Substitutions in a nanobody designed against a Tribolium thioesterase

The target is the acyl-coenzyme A thioesterase 13-like protein from Tribolium.

Target sequence: MARIEECKQIFHKFSREGNSYDRNLEKAELVSVTDGKCSVEVKLEDQHTNQFGWMHGAFAATLVDCCTSLALFTKHTGFIASVDIHMNYLKGARKGDEIVVDCNVVKMGLTLAFIEATIKNKANGHVLVKATHTLYLSQ

Starting nanobody, numbered sequentially along the chain: DVQLVESGGGVVQPGGSLRLSCVASGYTYSIDSMGWYRQAPGKEREKVAHINRGGNTNYADSAKGRFTISRDESKNTVYLQMNSLRPEDTAAYYCRATVFRGRVDYWGQGTLVTVSS

Computed backbone of the complex, before any changes:
């Protein structure tokens, strides 16, 4: 319980109180956070799209990076560092679409954690991105 | 939330020394790094010194050779030893801690340092 509330506070701070690249997450809403899992929603706006009006691949990667780290933070409070992010871009989304990012810790070893993420279109459930994130764990 | 309380500020003559302290408390996250920033009236806040989890330090050019950042064994306190102080070092000094892969910052409320005759 206290851990989950800390994770909610962390989400609020990085998504709302930053003045760096993370300001791109200012419109993101934390739907749920539970042990090893989180779900985040975003309605896509101009700042989230490329020149052609499609969700920017780097924005999707930023969501995966931050949200998978948050899911891991529910289980691990020590130092974490990204080792590898793998993104499969399966289908696009446009300005005005609402997307859902679902993250789940798949495995935690002594030194590495493996988290998966799926980004879906909220209205129709189409999978937009499948991703994995491997993180280094330290105490 | 991490809470940061600075102390050690005051009035000192040019050439003098001060030692600033910052004590971290609250829920314990693994803190990625801690540092000192300062802001003089009418100026932007600027980095002074920074120390990572591994003990690696980094200094602004204006601080090199005069200031030393360190932390104690408990890792709950970071210090800034300021030597050879100059009037241009006059500022409010703020402690900063970063967590969550460098994405979340906590700031102290600051301690005033005044260097004047």
């Amino acid at each position: 319980m206290a851990r989950i509330e800390e994770c909610k506070q962390i989400f609020h701070k990085f998504s709302r109180e930053g003045n760096s690249y993370d300001r791109n997450l200012e419109k993101a809403e934390l739907v749920s956070v539970t042990d090893g899992k989180c779900s985040v929603e975003v309605k896509l706006e101009d700042q989230h799209t490329n020149q052609f009006g499609w969700m920017h691949g780097a924005f999707a990667a930023t969501l995966v990076d931050c949200c998978t780290s948050l899911a891991l933070f529910t289980k691990h409070t020590g130092f974490i560092a990204s080792v590898d992010i793998h993104m499969n871009y399966l289908k696009g989304a446009r300005k005005g679409d609402e997307i859902v990012v679902d993250c789940n810790v798949v495995k935690m070893g002594l030194t590495l954690a493996f988290i998966e993420a799926t980004i879906k279109n909220k209205a129709n459930g189409h999978v937009l991105v499948k991703a994995t994130h491997t993180l280094y764990l330290s105490q | 939330d991490v809470q940061l309380v600075e102390s050690g500020g005051g009035v000192v003559q040019p050439g003098g020394s001060l030692r600033l302290s910052c004590v971290a408390s609250g829920y314990t996250y693994s803190i990625d790094s801690m540092g000192w920033y300062r802001q003089a009236p009418g100026k932007e806040r600027e980095k002074v010194a920074h120390i990572n989890r591994g003990g690696n330090t980094n200094y602004a050019d204006s601080a090199k050779g005069r200031f030393t950042i360190s932390r104690d064994e408990s890792k709950n306190t970071v210090y800034l030893q300021m030597n050879s102080l100059r009037p241009e070092d006059t500022a409010a000094y703020y402690c900063r801690a970063t967590v969550f892969r460098g994405r979340v910052d906590y700031w102290g409320q600051g301690t005033l340092v005044t260097v004047s005759s």

Every structure and every effect on binding described here comes from computation, not experiment.

The first step is Y29F+F100L. Binder Y29, in CDR1, rests on target E6 and F73, while F100, in CDR3, lies against a largely hydrophobic helical patch formed by target I10, F14, S69, L70 and F73. With these substitutions, the binder is predicted to bind less strongly. No reliable pose emerges. Leucine may cover the patch less fully than an aromatic ring, but the two changes are not separated.

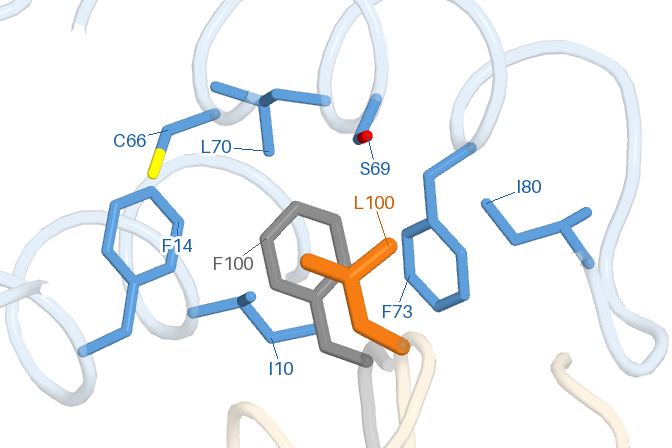
F100L beside target I10, F14, L70 and F73, with the old side chain gray, the new one orange and target residues blue. These views use one predicted model apiece and draw its polar contacts as dashes; the text goes by what most predictions agree on, which may be fewer bonds.

R53S changes a CDR2 arginine that lies against target F79 and hydrogen-bonds to the backbone of Q139. With serine, the modelled grip is worse, and the binder's placement is uncertain. Serine is probably too short to reach these loop residues.

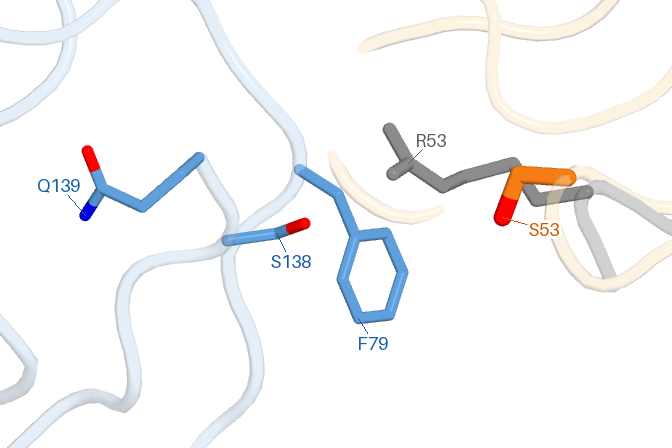
R53S with target F79, S138 and Q139.

Y29H+Y106G replaces the tyrosine on target E6 and F73 and a CDR3 tyrosine on target K13. This variant is expected to bind much less tightly than the parent sequence, the best design so far. It has no dependable pose. Histidine is smaller and more polar than tyrosine, and glycine removes the side chain altogether, so packing could suffer at either site.

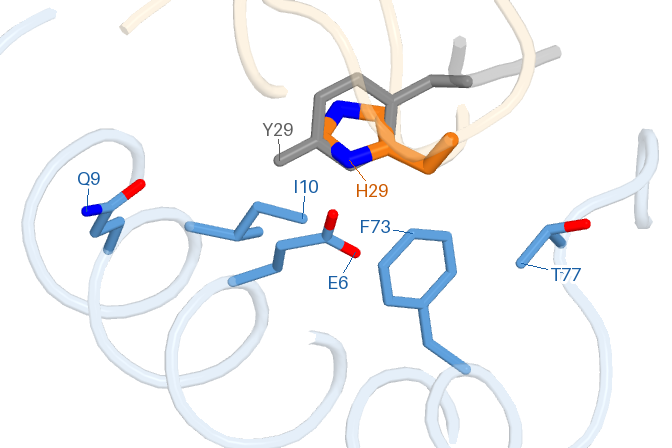
Y29H with target E6, I10, F73 and T77.

The next step is R101D+Y106F. In CDR3, R101 forms a salt bridge with target D65, hydrogen-bonds to S69 and touches I80; Y106 lies on target K13. Versus the parent sequence, the pair is predicted to bind worse, and no pose is established. An aspartate facing target D65 would turn attraction into repulsion, a plausible cause, although Y106F may contribute.

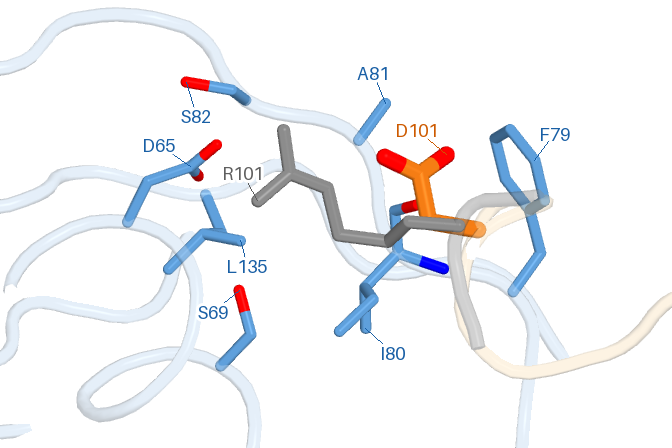
R101D laid onto the earlier design's pose, with target D65, S69 and I80.

Y27P alters a CDR1 residue that only grazes target E6. If the binder carries this proline, it is predicted to bind less strongly. The pose is uncertain, and so slight a contact does not explain the loss. Proline may instead distort the backbone of CDR1.

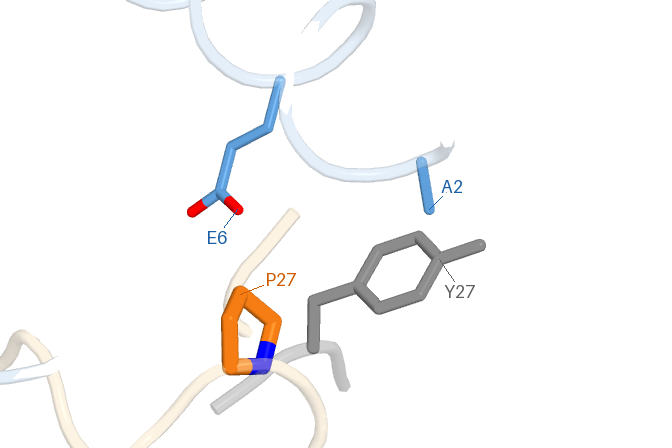
Y27P with target A2 and E6.

F100V changes only the ring lying on target I10, F14, S69, L70 and F73. The computed grip is much worse, with no trustworthy placement. Valine is hydrophobic but short and branched, suggesting that this patch requires size and shape as well as nonpolar character.

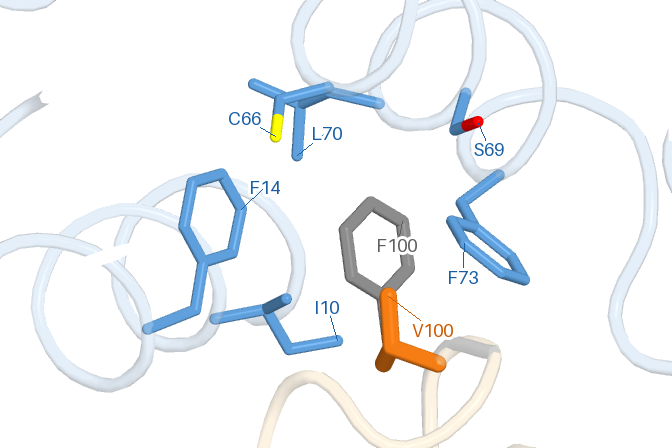
F100V with target I10, F14, S69, L70 and F73.

V99A+F100I changes the same ring and its CDR3 neighbor, which brushes target I10. The variant is expected to bind far less tightly than the parent sequence and yields no reliable pose. The effect of V99A cannot be separated, but the result fits the idea that aliphatic side chains replace F100 poorly.

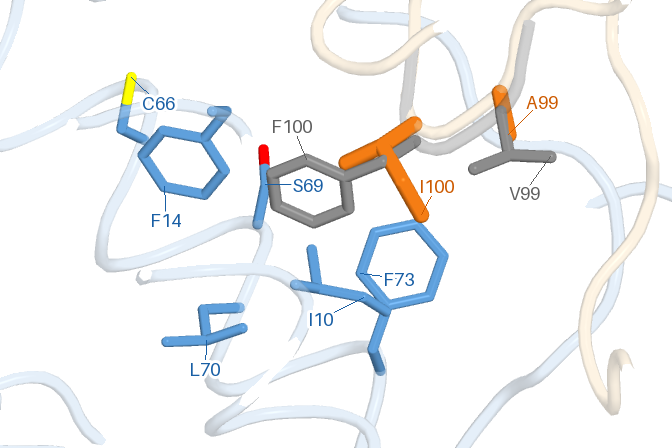
V99A+F100I with target I10, F14, L70 and F73.

F100Y adds a hydroxyl to the ring on the target's hydrophobic patch. Versus the parent sequence, it is predicted to bind worse. The pose is again uncertain. Aromaticity alone appears insufficient, perhaps because the hydroxyl is costly to accommodate among mostly nonpolar side chains.

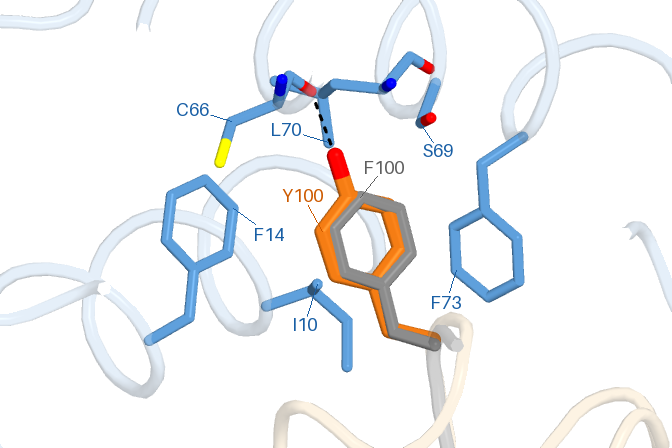
F100Y with target I10, F14, C66, L70 and F73.

Y29F+R101K replaces the tyrosine on target E6 and F73 and the arginine contacting target D65, S69 and I80. So edited, the binder is predicted to bind more strongly, and it becomes the parent sequence. F29 keeps the tyrosine's partners. K101 retains the arginine's contacts, including the salt bridge, and adds a hydrogen bond to target S82 and packing on L135. The slimmer lysine may fit better against these strand residues while preserving the charge, though neither substitution can be credited alone.

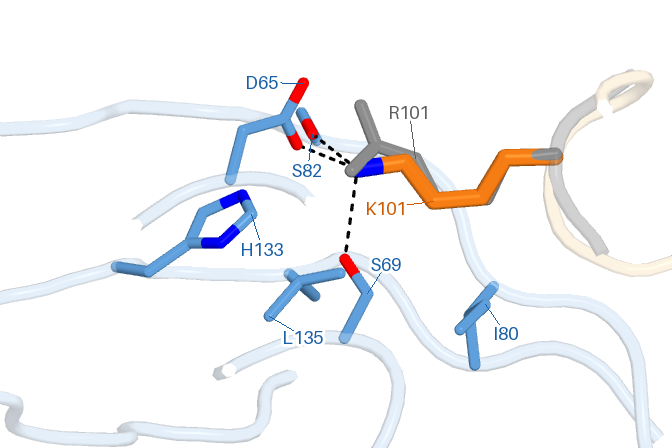
R101K with target D65, S69, I80, S82 and L135.

R103N+Y106R changes two CDR3 residues: R103 forms salt bridges with target D22 and D65, and Y106 lies on target K13. The modelled grip is much worse, and no dependable pose results. Asparagine cannot supply a charge to the aspartates, and arginine at 106 would put a positive charge near a target lysine. Either could be responsible.

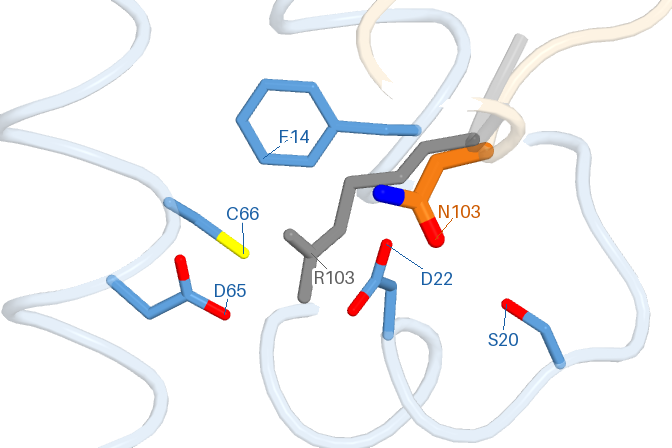
R103N laid onto the earlier design's pose, with target D22, D65 and C66.

Y27I returns to the CDR1 tyrosine that skims target E6. The variant is expected to bind about as tightly as the parent sequence and is not carried forward. I27 makes the same marginal contact, while binder Y106 gains a hydrogen bond to target Q9. The ring at 27 appears dispensable, consistent with proline having acted through the backbone.

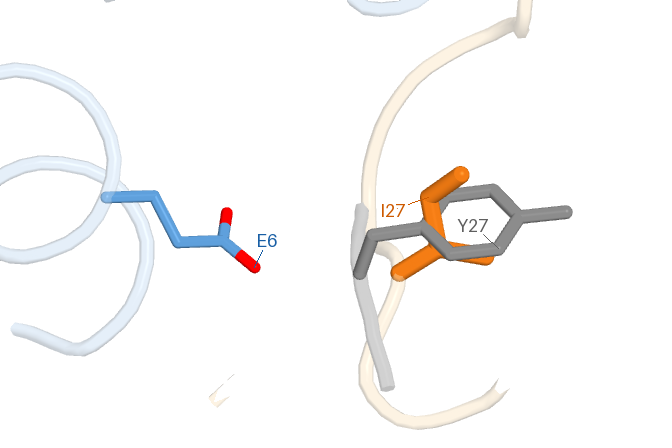
Y27I with target E6.

T28S trims a CDR1 threonine that packs against target E6 and hydrogen-bonds to it through both side chain and backbone. Versus the parent sequence, it is predicted to bind about equally well and is not retained. S28 loses the packing but keeps the hydrogen bonds and adds one to target R3; binder Y106 again reaches target Q9. The shared hydroxyl and backbone probably matter more than the methyl group.

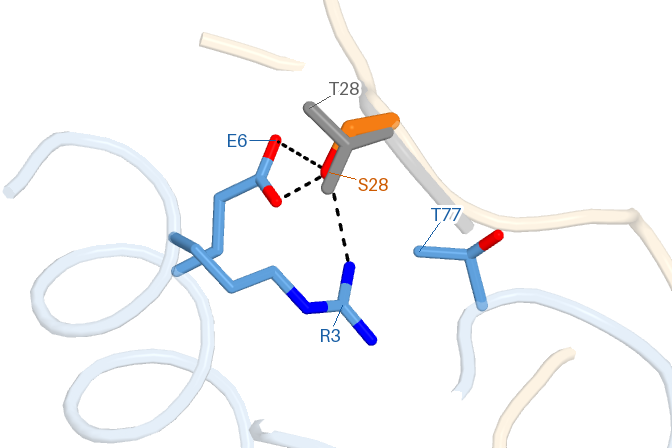
T28S with target R3, E6 and T77.

S30R replaces a CDR1 serine that touches target G78 and forms a backbone-to-backbone hydrogen bond with T77. With this substitution, the binder is predicted to bind much more strongly, and it becomes the parent sequence. R30 still hydrogen-bonds to target T77 through its backbone, and its long side chain reaches the backbone of Q139. Binder T28 gains a backbone hydrogen bond to target R3, V99 settles on target F73, and F100 extends onto target F79. Meanwhile, binder D32 and R53 leave target F79, and K101 loses its bond to target S69. The gain probably reflects both the arginine's reach and this broader reseating.

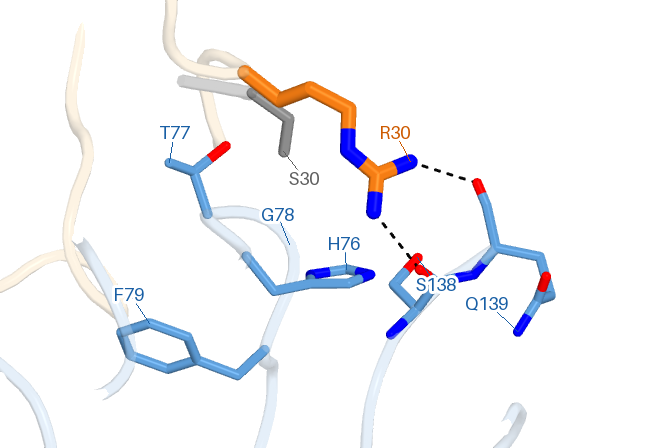
S30R with target T77, G78, F79 and Q139.

G26D+Y27W changes adjacent CDR1 residues, each in only glancing contact with target E6. The computed grip is much worse. Neither new residue holds a steady contact, and binder V99 leaves target F73, although K101 gains packing on target A81. These shifts explain little. Replacing the flexible glycine, adding a negative charge near target E6 or introducing a bulky ring could each unsettle the loop.

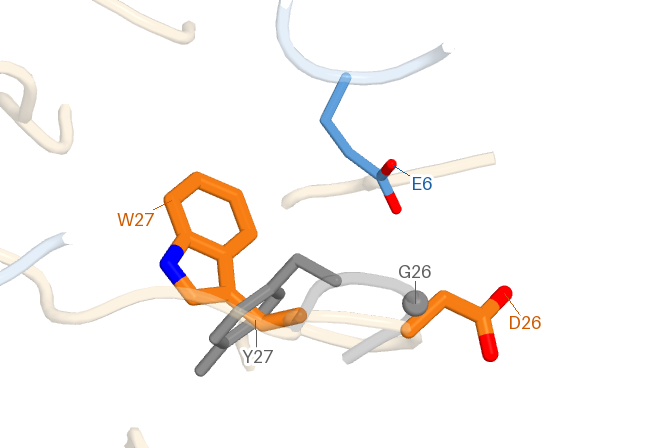
G26D+Y27W with target E6.

In the step R53L+F100V, R53 starts with a hydrogen bond to target S138, and F100 covers the hydrophobic patch, now including target F79. The variant is expected to bind far less tightly than the parent sequence, and its placement is uncertain. Leucine cannot make the side-chain hydrogen bond, but F100V alone was already strongly unfavorable on the starting design and may account for much of the loss.

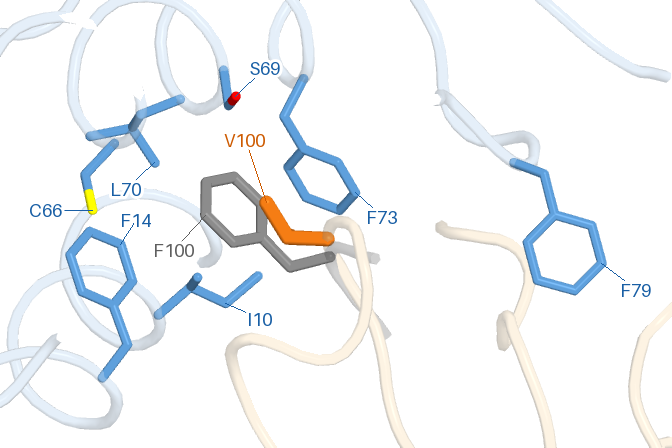
F100V with target I10, F14, L70, F73 and F79.

R30S+V99I replaces the arginine bonded to target T77 and Q139 and the valine on target F73. Versus the parent sequence, the pair is predicted to bind much worse. S30 resumes its earlier contacts with target T77 and G78, and I99 lies on target I10 instead of F73. Binder D32 and R53 return to target F79 as F100 and K101 leave it, and V104 loses target I10. This largely undoes the S30R arrangement, pointing to the missing arginine, though V99I may add to the loss.

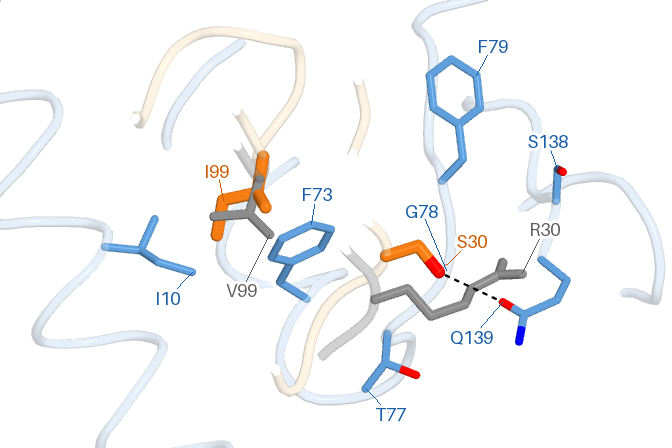
R30S+V99I with target I10, F73, T77, G78 and Q139.

G26N+F29Y alters the glycine at the edge of target E6 and the phenylalanine on target E6, F73 and T77. If edited this way, the binder is predicted to bind much less strongly. Both new residues keep their predecessors' partners, so direct contacts do not explain the result. Elsewhere, binder D1 gains a backbone hydrogen bond to target Q9, but T28 loses its backbone bond to target R3 and V99 leaves target F73. CDR1 may shift because of the lost glycine, the added hydroxyl or both.

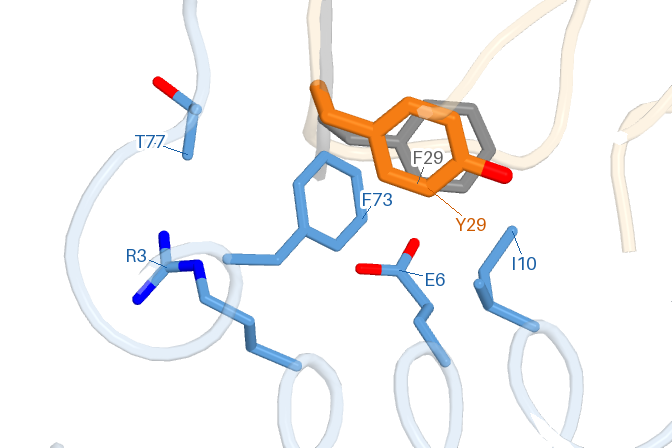
F29Y with target R3, E6, F73 and T77.

F100Y+R103N changes the ring on the hydrophobic patch and the arginine paired with target D22 and D65. The modelled grip is much worse. Y100 keeps most of the packing, exchanges target F79 for I80 and hydrogen-bonds to the backbone of target C66 and L70. N103 makes only a hydrogen bond to target D22, while binder F29 and V99 lose packing on target T77 and F73, respectively. The new hydrogen bonds probably cannot repay the lost salt bridges and the burial of a hydroxyl, though the separate costs are unknown.

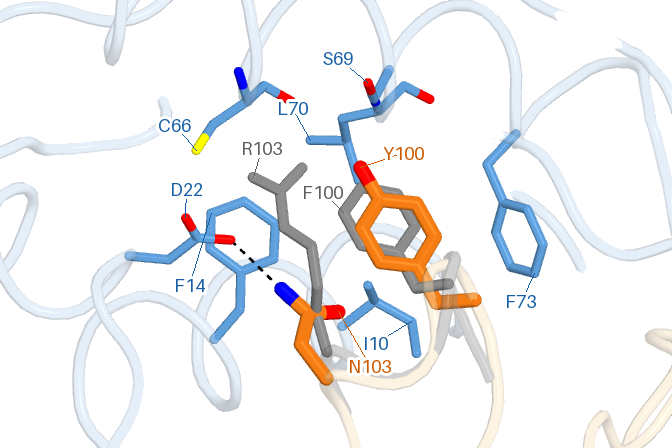
F100Y+R103N with target I10, F14, D22, C66, L70 and F73.

The best design overall carries Y29F+S30R+R101K. It has a confidently modelled interface and is predicted to bind much more strongly than the starting nanobody.

Final sequence: DVQLVESGGGVVQPGGSLRLSCVASGYTFRIDSMGWYRQAPGKEREKVAHINRGGNTNYADSAKGRFTISRDESKNTVYLQMNSLRPEDTAAYYCRATVFKGRVDYWGQGTLVTVSS

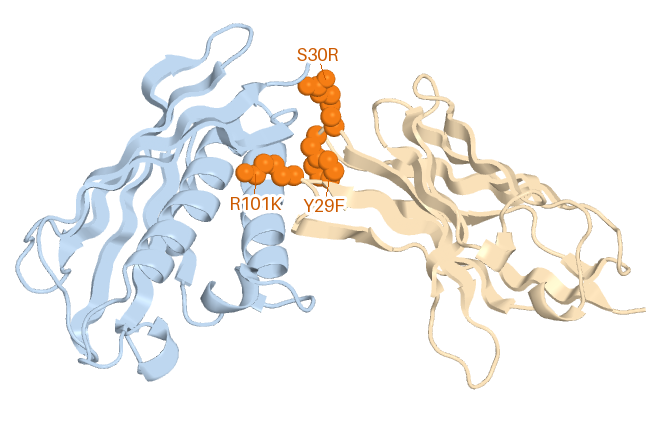
The final complex, with the target pale blue, the binder pale orange and side chains that differ from the start shown as orange spheres.

Against this target, the predictions favor a CDR3 that combines an aromatic anchor with positive charges. Binder position 100 prefers phenylalanine on target I10, F14, L70, F73 and F79, supported by valines at 99 and 104. Lysine at 101 and arginine at 103 complement target D65 and, for the arginine, D22, while Y106 lies against target Q9 and K13. The evidence for 99, 101, 103 and 106 comes from paired substitutions, and 104 is never varied.

In CDR1, the predictions favor a small hydroxyl-bearing residue at 28 near target R3 and E6, phenylalanine at 29 on target F73, and above all arginine at 30 reaching target Q139, the only substitution that improves predicted binding on its own. In CDR2, they favor keeping arginine at 53 near target S138. They argue against aliphatic residues or tyrosine at 100, serine at 53 and proline at 27, although isoleucine is tolerated there. Less certainly, they also disfavor removing the positive charge at 101 or 103, glycine or arginine at 106, and replacing glycine at 26.